# Side-chain edits in a minibinder against a toxin from Cyanophyceae

The target was a toxin from Cyanophyceae, or possibly one domain of it.

Target sequence: MQGYWLSEQAELDYREILAFTLEQWGVDQFNQYADLLENTFDRLVEMPALGSRRDDIKPGFYRYRVGQHYIFYRIAEETVQIARILHIRRNATATFFEGLRF

Starting binder sequence: DEEQIKALIRMFVESAKKGNFDEKMYDRFVRFLASLGIREAISVLEQEIEEAKDEEARKILEKMLRKMRELLREEERRQ

This is the structural model for those sequences.
Amino acid sequence: MQGYWLSEQAELDYREILAFTLEQWGVDQFNQYADLLENTFDRLVEMPALGSRRDDIKPGFYRYRVGQHYIFYRIAEETVQIARILHIRRNATATFFEGLRF
Amino acid sequence: DEEQIKALIRMFVESAKKGNFDEKMYDRFVRFLASLGIREAISVLEQEIEEAKDEEARKILEKMLRKMRELLREEERRQ
């Protein structure tokens, strides 16, 4: 696996998560949660099969839990493509993954 | 906006004064600020440096500004 890429939507998801964490919990939690997310991206690159298949949402997609969020990703072009990062309480449906841009 | 960026910078400075933040923490926060508006972030950093009363705070701000300017040069080079 040659690495990971965040979709445009996942970049925004990531920013919103970090902004919320910073505002609610401060700089230490901001750094800790960012480390957790980024380390998890690296781990999915090393072991892409760690996630659960979620073809019911979109064919070829996987879901992996990290903290209070799910990482939704697919494997394409020898990369882990991070499609969305959504809070575990969100009811993710197929429409959340329409128009993804990598 | 500049008010939000100013508040975030001040929050980081206070935390950095209490902790020994490494380069990764500086780079991450600087990239986060840049995503909100890199030119606005530079402007606010310049203002905060000018107004700083505390030498430790000034050093932190100057480090952030240096890293932010490096990011801006990288962005302009890629266009």

All structures and changes in binding described here were computed, not measured.

## 1. Arg28→Asp

Predicted affinity for the target was greatly reduced by Arg28→Asp, relative to the template (the best design so far, here the starting binder). Arg28, on the binder's second helix, had packed against target Phe30 and Ala34, hydrogen-bonded to the side chain and backbone of target Asn31, and formed salt bridges with target Asp35 and Glu38. With aspartate, the binder could not be placed reliably on the target. A short, negative side chain facing an acidic patch probably replaced attraction with repulsion. The edit was discarded.

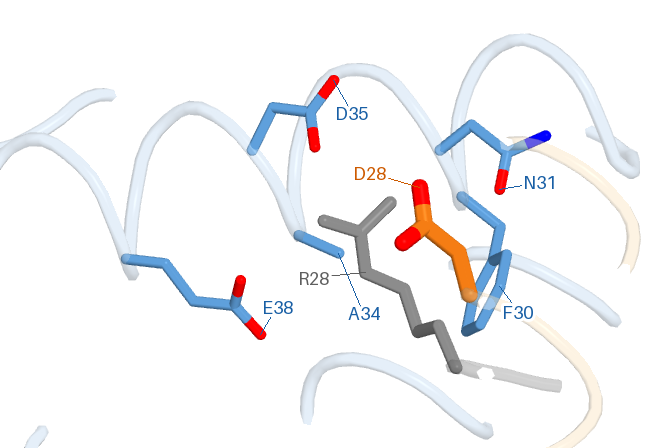
Arg28→Asp beside target Phe30, Asn31, Ala34, Asp35 and Glu38, with the old side chain in gray, the new one in orange and target residues in blue. Here and below, any dashes link polar atoms that lie close in one sampled model; the discussion ignores those that don't recur across predictions.

## 2. Met25→Gln

The computed change in binding for Met25→Gln was an increase. Both side chains lay against target Asn31 from the second helix, and the binder's neighbouring Lys24 gained a salt bridge with target Glu38. Glutamine is similar to methionine in length, but its polar amide may be better suited to the company of an asparagine, although no hydrogen bond between them appeared. This candidate became the template.

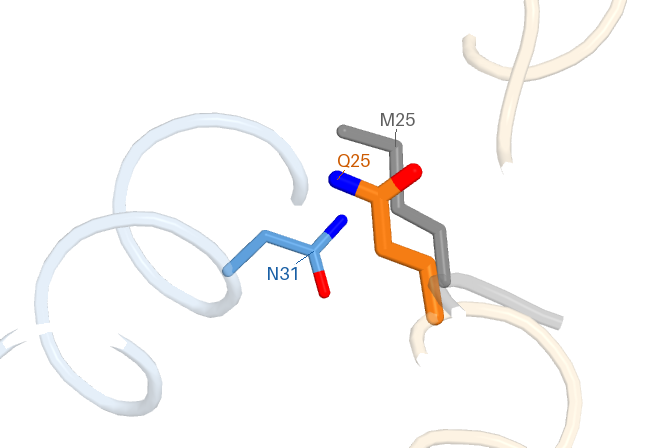
Met25→Gln beside target Asn31.

## 3. Phe32→Tyr

For binding, Phe32→Tyr was predicted to be detrimental. Phe32, on the second helix, had rested against target Arg15, Ala19, Leu22 and Phe30, and tyrosine kept these contacts except that with Arg15. The surface here is largely nonpolar, so the added hydroxyl may have lost its water without finding a hydrogen-bonding partner. The template retained Phe32.

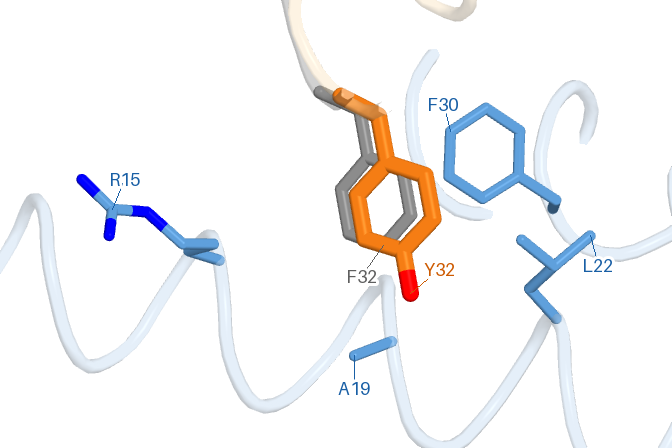
Phe32→Tyr among target Arg15, Ala19, Leu22 and Phe30.

## 4. Phe21→Met and Leu36→Phe

Introducing Phe21→Met and Leu36→Phe together gave a stronger predicted binder. In the loop before the second helix, Phe21 had packed against target Val27, whereas methionine only grazed target Val27 and Asn31. Further along, in the second helix, Leu36 had made no lasting contact, but phenylalanine reached target Arg15. An aromatic face can lie favourably against the long side chain and charged tip of an arginine.

The binder's Phe32 also gained contact with target Leu18, and the backbone of its Ser35 formed a hydrogen bond with target Arg15. Meanwhile, its Met11 and Phe12 lost their packing against target Val27, and its Lys24 lost the salt bridge to target Glu38. This comparison could not assign the gain to either edit alone. Both were carried forward.

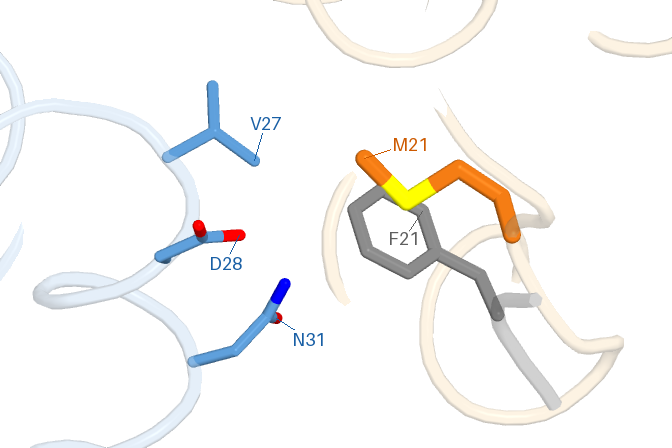
Phe21→Met near target Val27, Asp28 and Asn31.

## 5. Phe32→Leu

With Phe32→Leu, the binder was expected to grip the target about as tightly as the template did. Leucine still met target Ala19, Leu22 and Phe30, but no longer Arg15 or Leu18. The binder's Ser35 lost its hydrogen bond to target Arg15 and its Phe36 lost its packing there, while its Gln4 gained a hydrogen bond to target Glu23. The result suggested that a smaller hydrophobic side chain could cover the essential part of this patch, perhaps helped by the new bond. The template was kept.

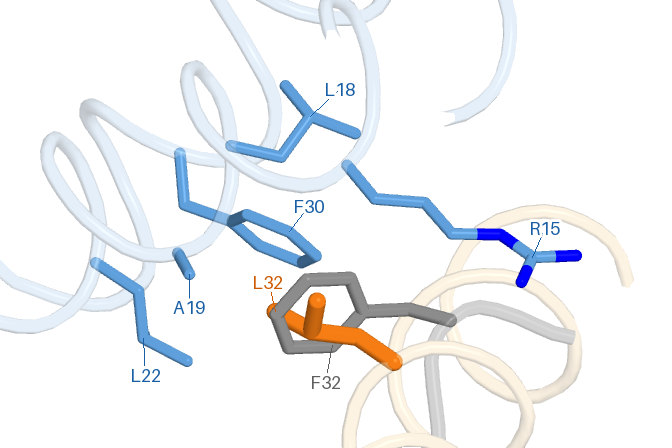
Phe32→Leu among target Arg15, Leu18, Ala19, Leu22 and Phe30.

## 6. Phe12→Met and Phe36→His

Modelled binding strength for the candidate carrying Phe12→Met and Phe36→His was lower than for the template. Phe12, on the first helix, had only brushed target Val27, and methionine made no stable contact. Histidine at position 36 failed to keep the packing against target Arg15, possibly because its ring is smaller and more polar. The binder's Met11 regained contact with target Val27. The loss at Arg15 was a plausible cause, but the edits were not tested separately, and neither was retained.

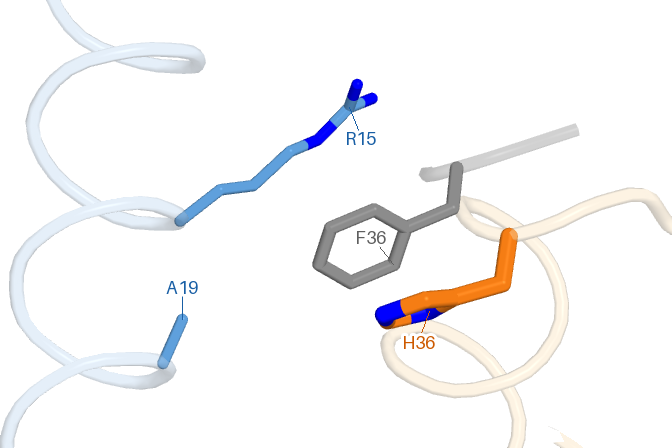
Phe36→His near target Arg15 and Ala19.

## 7. Gln4→Phe

Predicted affinity improved after Gln4→Phe. This position lies at the beginning of the first helix, near target Glu23, but neither glutamine nor phenylalanine made a persistent contact with the target. The contacts therefore did not explain the gain. Phe4 was adopted into the template.

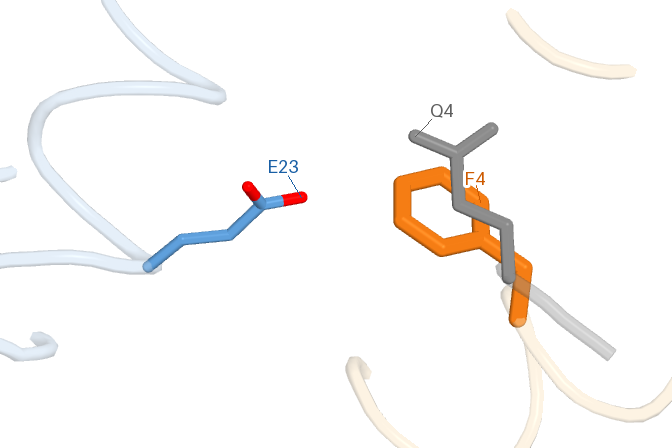
Gln4→Phe near target Glu23.

## 8. Arg28→Ser

The computed change for Arg28→Ser was a large decrease in binding. No dependable bound arrangement emerged to replace the one in which arginine engaged target Phe30, Asn31, Ala34, Asp35 and Glu38. Serine is small and uncharged, so repulsion was not needed to disrupt the modelled complex; removing the arginine's reach and positive charge appeared sufficient. Arg28 stayed in place.

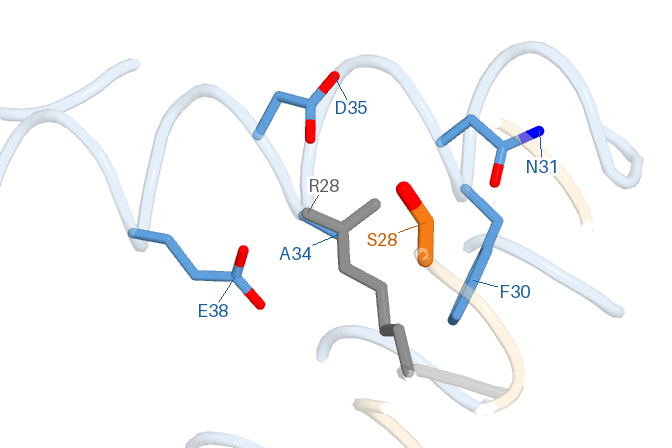
Arg28→Ser beside target Phe30, Asn31, Ala34, Asp35 and Glu38.

## 9. Gln47→Glu

As far as binding was concerned, Gln47→Glu was predicted to be roughly neutral. The position is on the binder's third helix, and neither residue had sustained contact with the target. A negative charge away from the interface apparently mattered little. The edit was not carried forward.

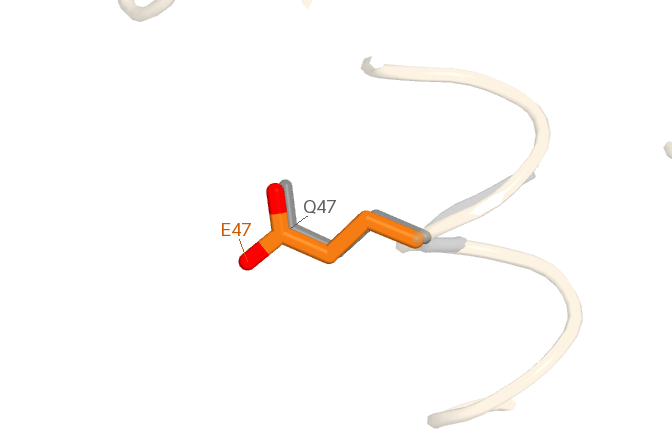
Gln47→Glu, with no target residue close enough to be drawn.

## 10. Phe36→Leu

Restoring the original residue through Phe36→Leu left a weaker predicted binder. Phenylalanine had packed against target Arg15, which leucine scarcely reached. Because Met21 remained in the binder, this candidate isolated the value of Phe36 in the current template and suggested that it had contributed to the gain in candidate 4. Phe36 was kept.

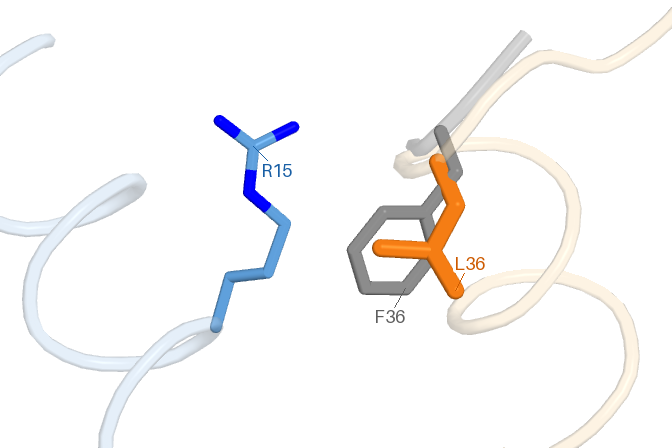
Phe36→Leu beside target Arg15.

## 11. Phe36→Met

Once Phe36→Met was made, the modelled grip on the target was looser than the template's. Methionine held no steady contact in place of the ring's packing against target Arg15, and the binder's Phe32 also lost touch with that arginine. Taken with the leucine result, this implied that hydrophobicity alone was insufficient and that a broad, flat ring suited Arg15 better. The template was unchanged.

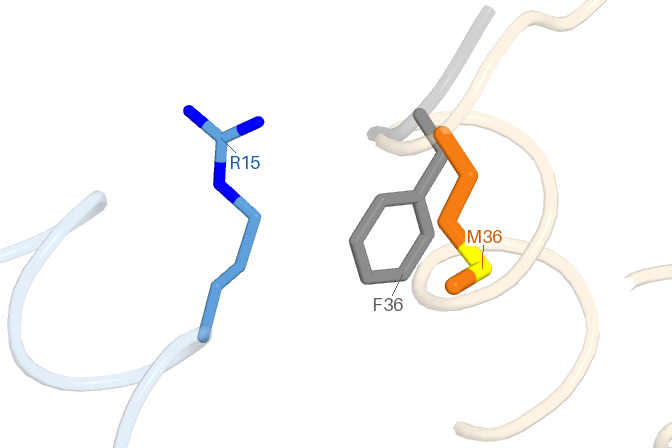
Phe36→Met near target Arg15.

## 12. Arg28→Phe

Computed binding strength for Arg28→Phe was far below that of the template. The arginine's network with target Phe30, Asn31, Ala34, Asp35 and Glu38 gave way to a complex whose arrangement was uncertain. A phenyl ring supplies bulk and could in principle pack, but it can neither form salt bridges nor donate conventional hydrogen bonds. Size was evidently no substitute for that chemistry, and the edit was dropped.

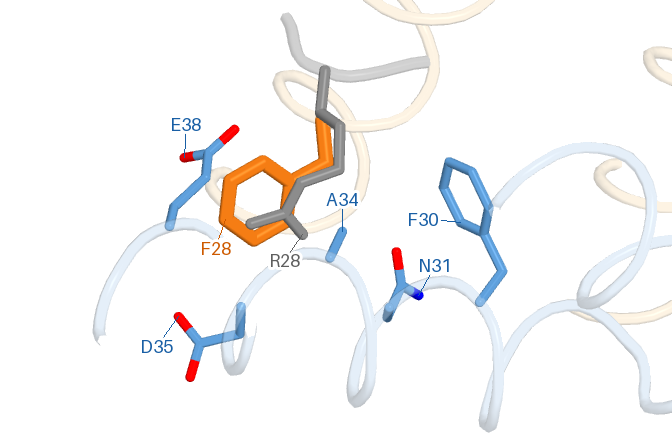
Arg28→Phe beside target Phe30, Asn31, Ala34, Asp35 and Glu38.

## 13. Phe32→Tyr in the updated template

Predicted affinity was greatly reduced when Phe32→Tyr was made in the updated template. Tyrosine preserved contact with target Arg15, Ala19, Leu22 and Phe30 but lost Leu18, and the binder's Leu8 no longer packed against target Leu22. Leucine at position 32 had also given up target Leu18, without a clear penalty, so the likelier difficulty was fitting a longer, hydroxyl-bearing side chain into a nonpolar site. Phe32 was again retained.

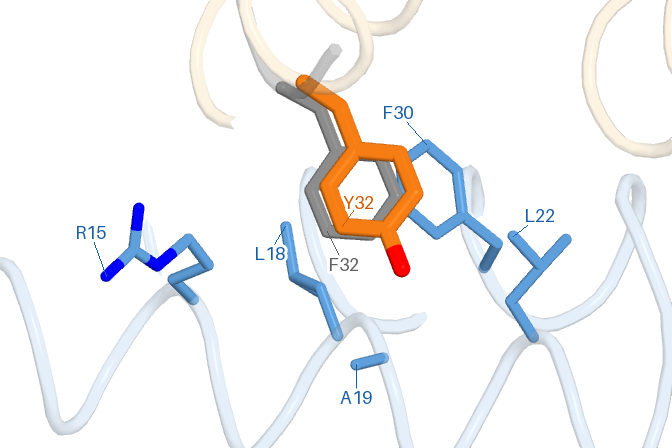
Phe32→Tyr among target Arg15, Leu18, Ala19, Leu22 and Phe30.

## 14. Leu8→Ala

The computed change in binding for Leu8→Ala was an increase. Leu8, on the first helix, had packed against target Leu22, and alanine made only marginal contact with it. However, the binder's Phe4, one helical turn earlier, now packed against target Glu23. Trimming the leucine may have given that ring room to settle on the target, and alanine is also well suited to a helix. This candidate became the template.

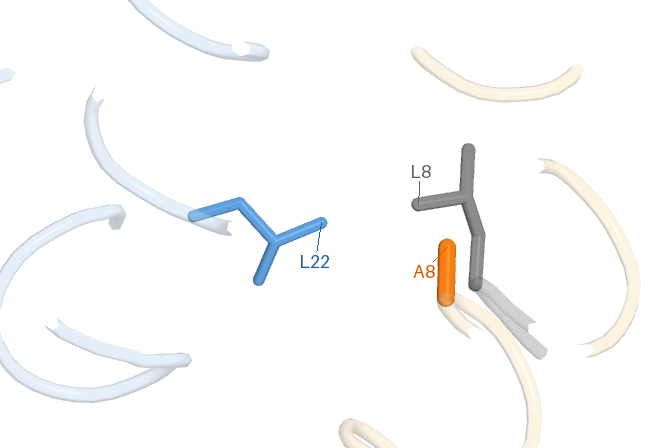
Leu8→Ala near target Leu22.

## 15. Ala57→Ser

Ala57→Ser was predicted to be essentially neutral for binding. The residue lies on the binder's fourth helix and formed no lasting target contact before or after the edit, so the added hydroxyl presumably had nothing to contribute. The template kept its alanine.

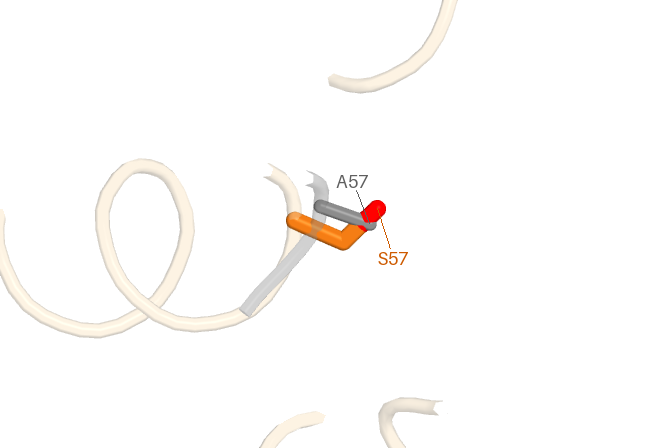
Ala57→Ser, with no target residue near enough to be shown.

## 16. Ser15→Ala

Swapping in Ser15→Ala left a binder of about the same predicted strength. Both residues packed against target Val27 from the binder's first helix. This suggested that the contact relied on a small side chain fitting against the valine, with no need for the hydroxyl. The binder's Ser15 was left in place.

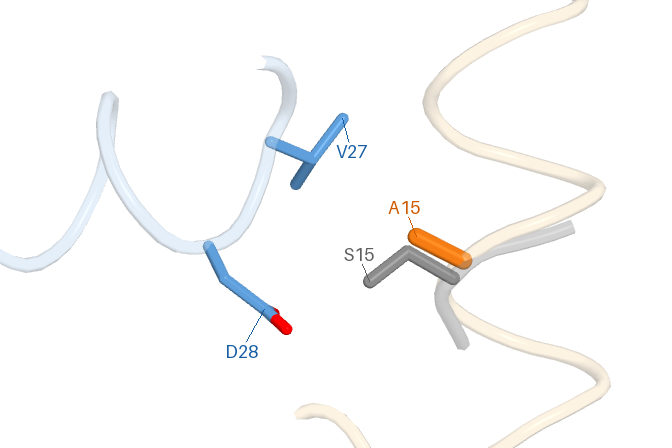
The binder's Ser15→Ala edit beside target Val27 and Asp28.

## 17. Arg28→Lys

With Arg28→Lys, the binder was expected to hold the target more loosely than the template did. Lysine maintained the salt bridges to target Asp35 and Glu38 and packed against Glu38, but lost the packing against target Phe30 and Ala34 and the hydrogen bond to target Asn31. The binder's Lys24 also lost its salt bridge to target Asp35. The penalty was milder than for aspartate, serine or phenylalanine. A long, positive side chain thus seemed enough to preserve the complex, while arginine's flat guanidinium group probably supplied the additional packing and hydrogen bonding. The edit was not kept.

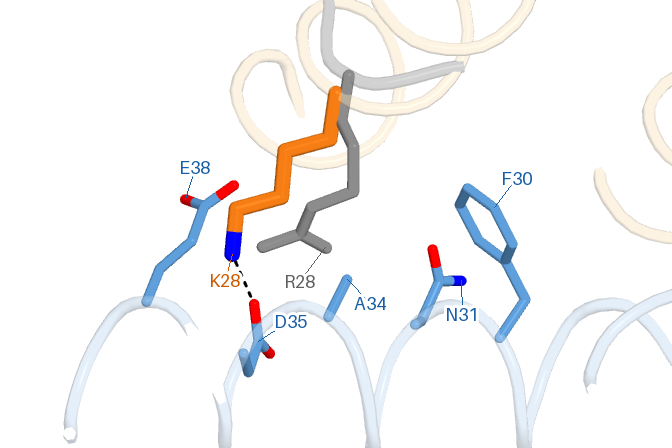
Arg28→Lys beside target Phe30, Asn31, Ala34, Asp35 and Glu38.

## The final design and what the target favours

The best design was candidate 14, which carried Gln4→Phe, Leu8→Ala, Phe21→Met, Met25→Gln and Leu36→Phe. It was predicted to bind far better than the starting binder, and its interface was modelled with confidence.

Final binder sequence: DEEFIKAAIRMFVESAKKGNMDEKQYDRFVRFLASFGIREAISVLEQEIEEAKDEEARKILEKMLRKMRELLREEERRQ

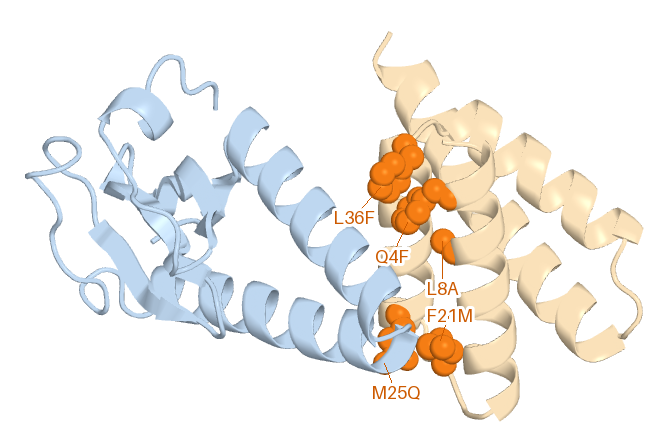
The final complex, with the target in pale blue, the binder in pale orange and the side chains that differ from the start as orange spheres.

The predictions favoured a binder whose second helix matched the target's acidic and nonpolar patches. Arginine was the clear preference at binder position 28, where it paired with target Asp35 and Glu38, hydrogen-bonded to target Asn31 and packed against target Phe30 and Ala34. Beside it, the binder's Lys24 paired with target Asp35, and glutamine was preferred to methionine at position 25, against target Asn31. The binder's Phe29 and Phe32 covered target Leu22 and Phe30, with Phe32 extending to target Arg15, Leu18 and Ala19; leucine was also tolerated at position 32. Position 36 favoured phenylalanine against target Arg15, which also hydrogen-bonded to the backbone of the binder's Ser35.

On the first helix, the predictions favoured phenylalanine at position 4, lying against target Ala19 and Glu23, together with a small residue at position 8. The binder's Met11 met target Leu22, and either serine or alanine served at position 15 against target Val27. The edits at positions 47 and 57, away from the interface, offered no predicted benefit. The choices to avoid, according to the predictions, were tyrosine at position 32, aliphatic replacements for the ring at position 36 and, above all, loss of the long, positively charged side chain at position 28.